The target is a cAMP-binding domain of the kind found in CRP and in the regulatory subunits of cAMP-dependent protein kinases: MFDRINTYIIRHTNLTVEELAYFNSVLQYKTFPKKTILLHEGEVCNFEAFINKGCIRMYYIDENGFEVTLQFAIEDWWVSDIASFHDQKPSAMFIETLEECELLILSPQTKESLLARVPQLERMFRILVQRNLSSLQGRLFKTIATSAQDKYLDFIKRYPTIPQRVPQHYIASYLGISAEFLSKVRTKLSKK

The starting design is a 64-residue minibinder: QEYSIEEIMEMVKKMRRRYERKKRRVERGGASRREREEVEDLEWRLRLIDALLKHYFKIEKYLQ

The binder has two helices. The first rests against target residues L140, F141 and I144. The second, longer one runs from the target's I177 and S178, past F66, V68 and Y60, to the helix bearing L133 and L136.

All structures and effects described here come from computation, with no experiment behind them. Each mutant is built on the best design so far, called the template, and compared with it.

Binder L48, in the second helix, packs against target T143, L175 and G176. What does L48->I do to predicted affinity?

Prediction: It lowers it. Isoleucine keeps T143 and G176 and reaches V68 and R139, but loses L175. Binder E37 also loses its salt bridge to target K184. A side chain that branches next to the backbone may fit less well here, with no polar bond to compensate. The template keeps L48.

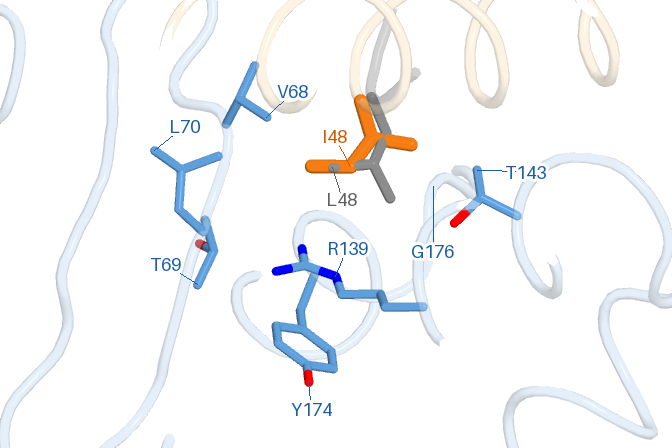
L48->I beside target V68, R139, T143 and G176, with the old side chain in gray, the new one in orange and target residues in blue. The close-ups each come from a single predicted structure, whose polar contacts are dashed; the text counts only contacts that most of the models share.

Binder E2 sits in the N-terminal loop and makes no lasting contact with the target. How does predicted affinity change with E2->G?

Prediction: It rises. Glycine makes no lasting contact either, although binder L52 now packs against target R139. The contacts do not really explain the gain. G2 joins the template.

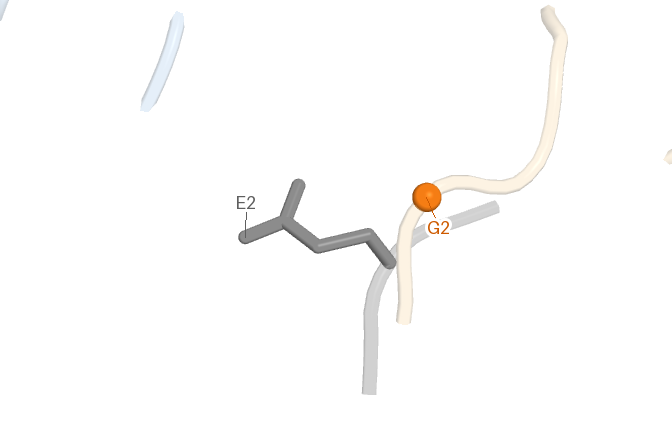
E2->G, with no target residue near enough to draw.

Toward the end of the second helix, binder K58 only grazes target A83, and L63 has no steady partner. Is binding predicted to be tighter or looser after K58->R and L63->F together?

Prediction: Tighter. R58 forms a salt bridge with target D81 and packs on A83, while F63 settles against I82 and V129. Elsewhere, binder R47 gains a salt bridge to target D62, and binder H55 and Y56 trade Y60 and L70 for L136 and L133. A charge pair and added hydrophobic contact could each anchor this end of the helix, so neither mutation gets sole credit. Both enter the template.

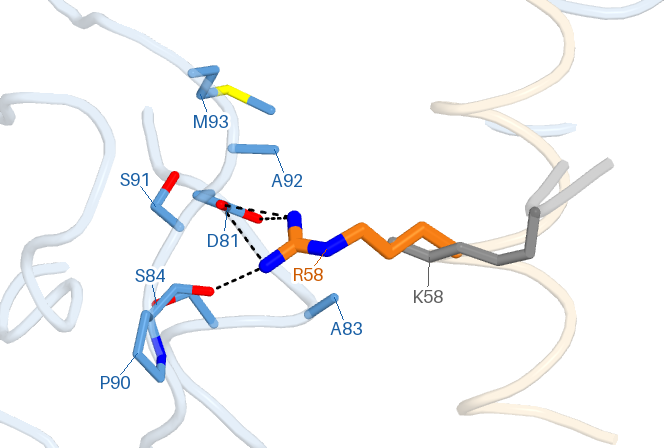
K58->R near target D81, A83 and A92, with the old binder laid onto the new pose.

Binder L53, midway along the interface, lies against target L140. What does L53->G do to predicted affinity?

Prediction: It lowers it sharply. Glycine has no side chain to meet L140, and binder I8 loses touch with target Q137. Binder Y62 gains a hydrogen bond to the backbone of target A83, but that probably cannot repay the lost packing and glycine's tendency to destabilize a helix. L53 stays.

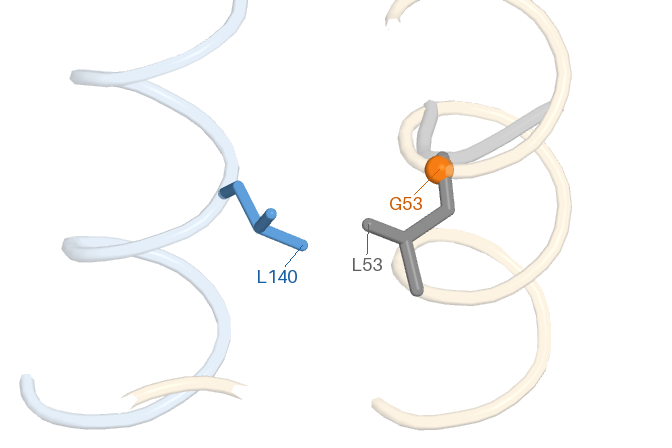
L53->G next to target L140.

Binder W44 covers target I177 and S178. How does predicted affinity respond to W44->Y?

Prediction: It holds steady. Tyrosine covers the same residues, which suggests that a smaller aromatic ring is enough for this surface. With nothing gained, the template keeps W44.

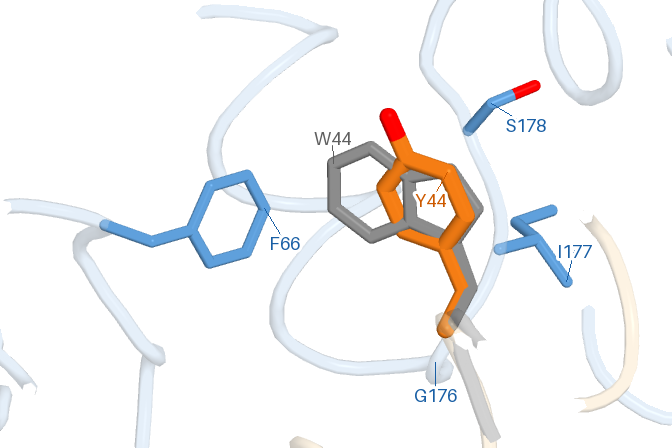
W44->Y with target F66, G176, I177 and S178.

Binder L52 nestles against target R139 and L140. Does the model expect tighter or looser binding after L52->H?

Prediction: Much looser. Histidine still touches both and even adds a hydrogen bond to R139. The likely trouble is that a flat, polar ring is costly to bury and a poor match for the greasy side chain of L140. The template retains L52.

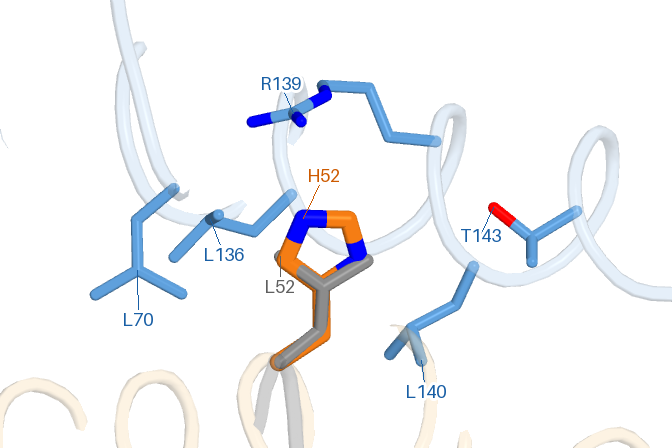
L52->H among target L136, R139, L140 and T143.

In the current template, binder L48 touches target V68, T143, L175 and G176. What does L48->T do to predicted affinity?

Prediction: Nothing meaningful. Threonine gives up L175, as isoleucine did, but forms a hydrogen bond to the backbone of target S173. That bond may offset the lost packing, although the two mutants were built on different templates, which blurs the comparison. L48 remains.

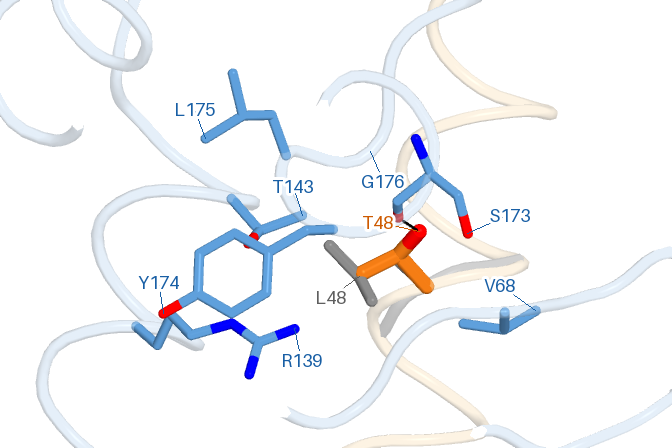
L48->T near target V68, T143, S173, L175 and G176.

Binder R45 hydrogen bonds to the backbone of target T143, I144 and T146, despite the nearby positive charge of K151. Binder L52 packs on R139 and L140. How does predicted affinity change with R45->Q and L52->I together?

Prediction: It falls steeply. Q45 packs on T143 and makes a backbone-to-backbone hydrogen bond with G176, but the arginine's hydrogen bonds are gone. I52 keeps the leucine's partners, while binder H55 and Y62 lose target L70 and D87, respectively. Arginine is well suited to the exposed carbonyls at the end of a helix, so its loss is a plausible cause, but isoleucine's different shape could also be responsible. Neither mutation is kept.

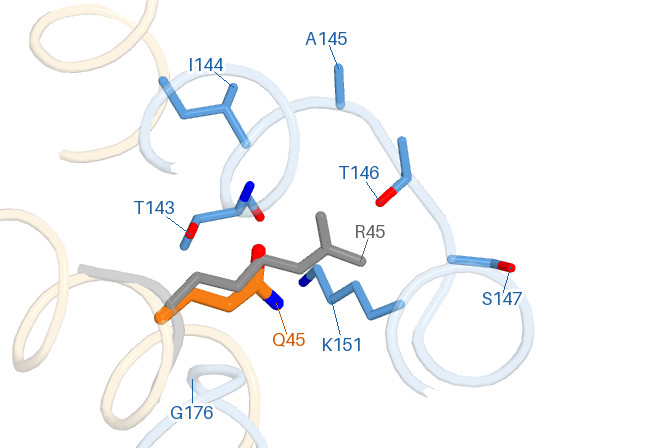
R45->Q beside target T143, I144, T146, K151 and G176.

Binder R47 forms a salt bridge with target D62 and lies across F66 and V68. Is predicted binding tighter or looser after R47->F?

Prediction: Far looser. Phenylalanine touches all three but cannot pair with the charge of D62. Farther along, binder H55 and Y56 shift partners and the bridge from binder R58 to target D81 breaks. Arginine seems to suit this mixed surface because it offers both a hydrocarbon stem and a charged tip. R47 stays in the template.

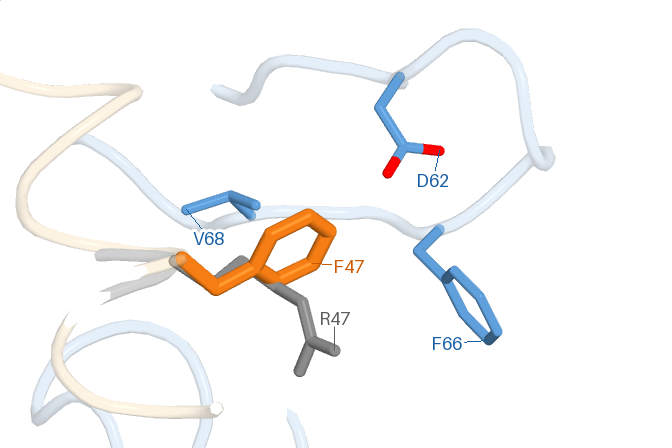
R47->F against target D62, F66 and V68.

Binder Y62, near the C-terminus, rests on target D87. What does Y62->A do to predicted affinity?

Prediction: It raises it. Alanine packs on target A83, and its backbone hydrogen bonds to H86. Binder R58 also gains contact with target A92. Removing the bulky ring probably lets the end of the helix sit more snugly against the target. A62 joins the template.

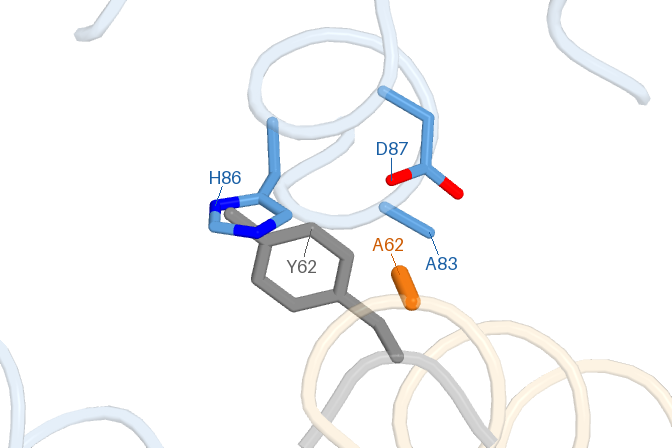
Y62->A with target A83, H86 and D87.

Binder H55 packs against target L70 and L136. What change in predicted affinity follows H55->L?

Prediction: It stays about the same. Leucine meets the same two residues, so the polar atoms of histidine appear to be dispensable here. The template keeps H55.

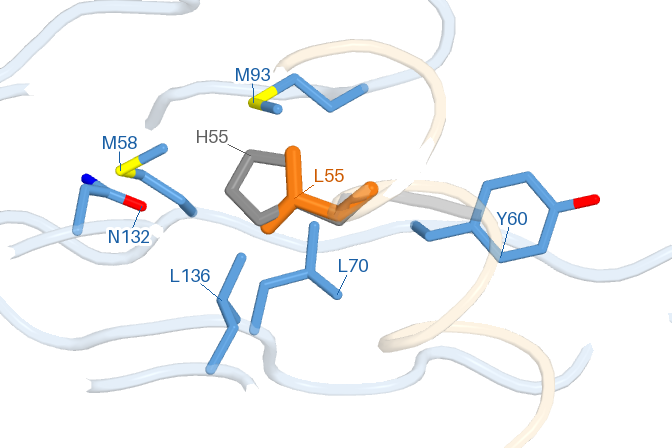
H55->L among target Y60, L70, M93 and L136.

Binder F63 contacts target I82, H86 and V129. Should we expect tighter or looser binding after F63->M?

Prediction: Neither, really. Methionine loses I82 but holds on to H86 and V129. A flexible hydrophobic chain can apparently stand in for the ring on this patch. F63 is retained.

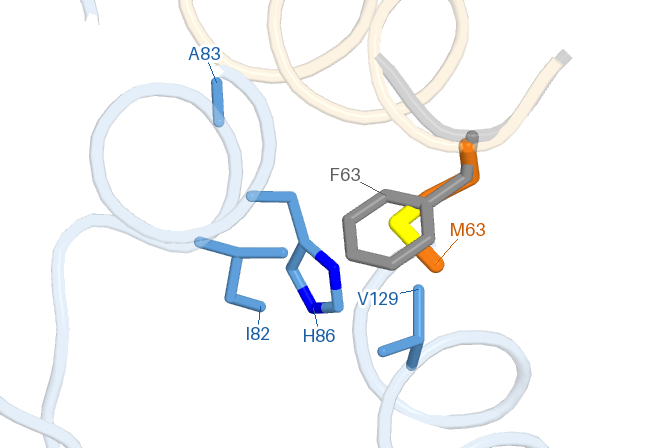
F63->M near target I82, H86 and V129.

Binder H55 still lies against target L70 and L136. What does H55->V do to predicted affinity?

Prediction: Very little. The shorter valine reaches only L70. Nearby, binder R58 loses target A92 but gains a salt bridge to D87, which binder A62 now touches too. Those shifts may balance out, or position 55 may simply be forgiving, as the leucine mutant also suggests. The template is unchanged.

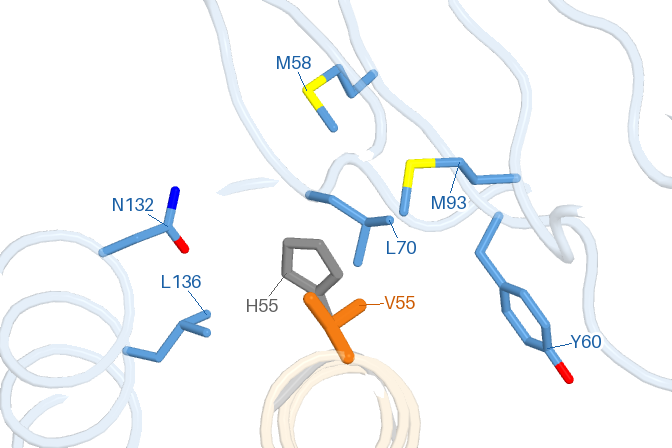
H55->V with target Y60, L70, M93 and L136.

Binder A62 sits against target A83, with its backbone hydrogen bonded to H86. How does predicted affinity change with A62->W?

Prediction: It drops sharply. Tryptophan finds no stable contact with the target. Binder R58 loses A92, I59 loses I82, and even distant Y3 loses its backbone hydrogen bond to Q137. Taken with the tyrosine result, this suggests that a large ring here keeps the helix from seating properly. A62 stays.

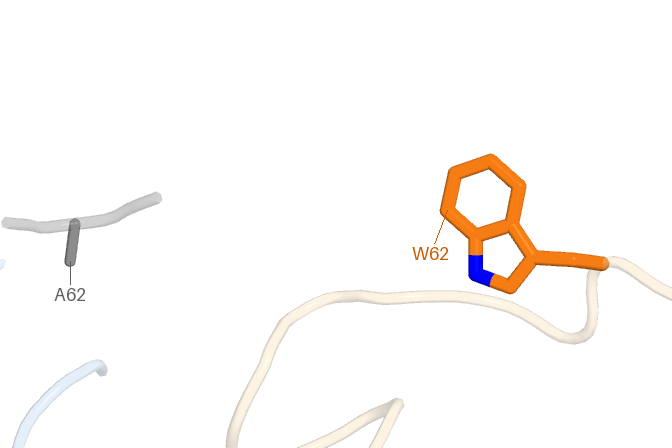
A62->W, with the old binder laid onto the new pose and no target residue close enough to draw.

Binder Y3, in the N-terminal loop, packs on target F141 and hydrogen bonds to Q137 through its backbone. Is modelled binding tighter or looser after Y3->K?

Prediction: Neither. Both interactions survive, probably because the backbone bond needs no particular side chain and lysine's long stem can lie against F141. The template keeps Y3.

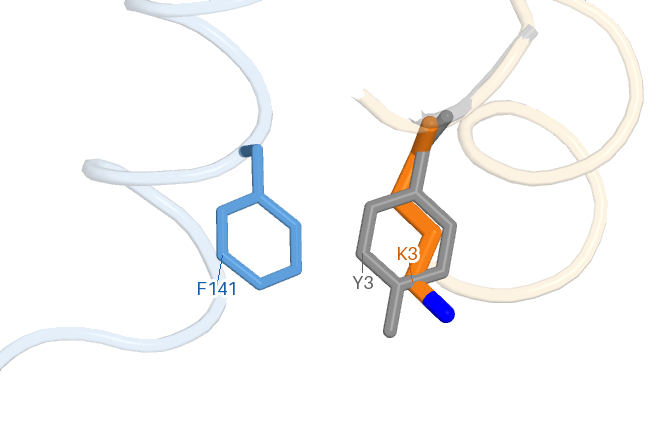
Y3->K beside target F141.

The best design overall carries E2->G, K58->R, Y62->A and L63->F. It is predicted to bind far better than the starting design, and its interface is modelled with confidence.

Its sequence is: QGYSIEEIMEMVKKMRRRYERKKRRVERGGASRREREEVEDLEWRLRLIDALLKHYFRIEKAFQ

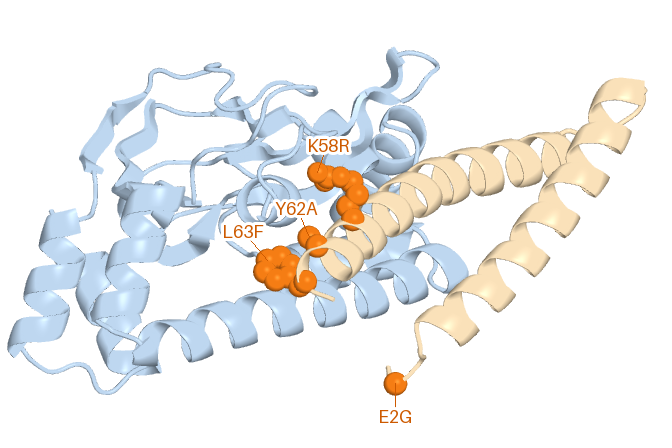
The final complex, with the target in pale blue, the binder in pale orange and the side chains that differ from the start as orange spheres.

So what does this target want from a binder? The predictions favor a hydrophobic center around target L140, with leucines at binder positions 52 and 53. Binder I49 adds to that center, and M11, V12 and M15 cover target I144, though these positions were not varied. Around it, the predictions favor arginines: R47 pairs with target D62, R45 bonds to the backbone around T143, and R58 pairs with D81. The evidence is clearest for R47, since the other two were only changed alongside a second mutation. At the end of the second helix, the models prefer a small residue at 62 and accept phenylalanine or methionine at 63. They also favor glycine over glutamate at 2, for reasons that remain unclear.

There is predicted room for tyrosine at binder position 44, threonine at 48, leucine or valine at 55 and lysine at 3. The predictions argue against histidine at 52, glycine at 53, phenylalanine at 47, isoleucine at 48, the pairing of Q45 with I52, and a bulky aromatic ring at 62.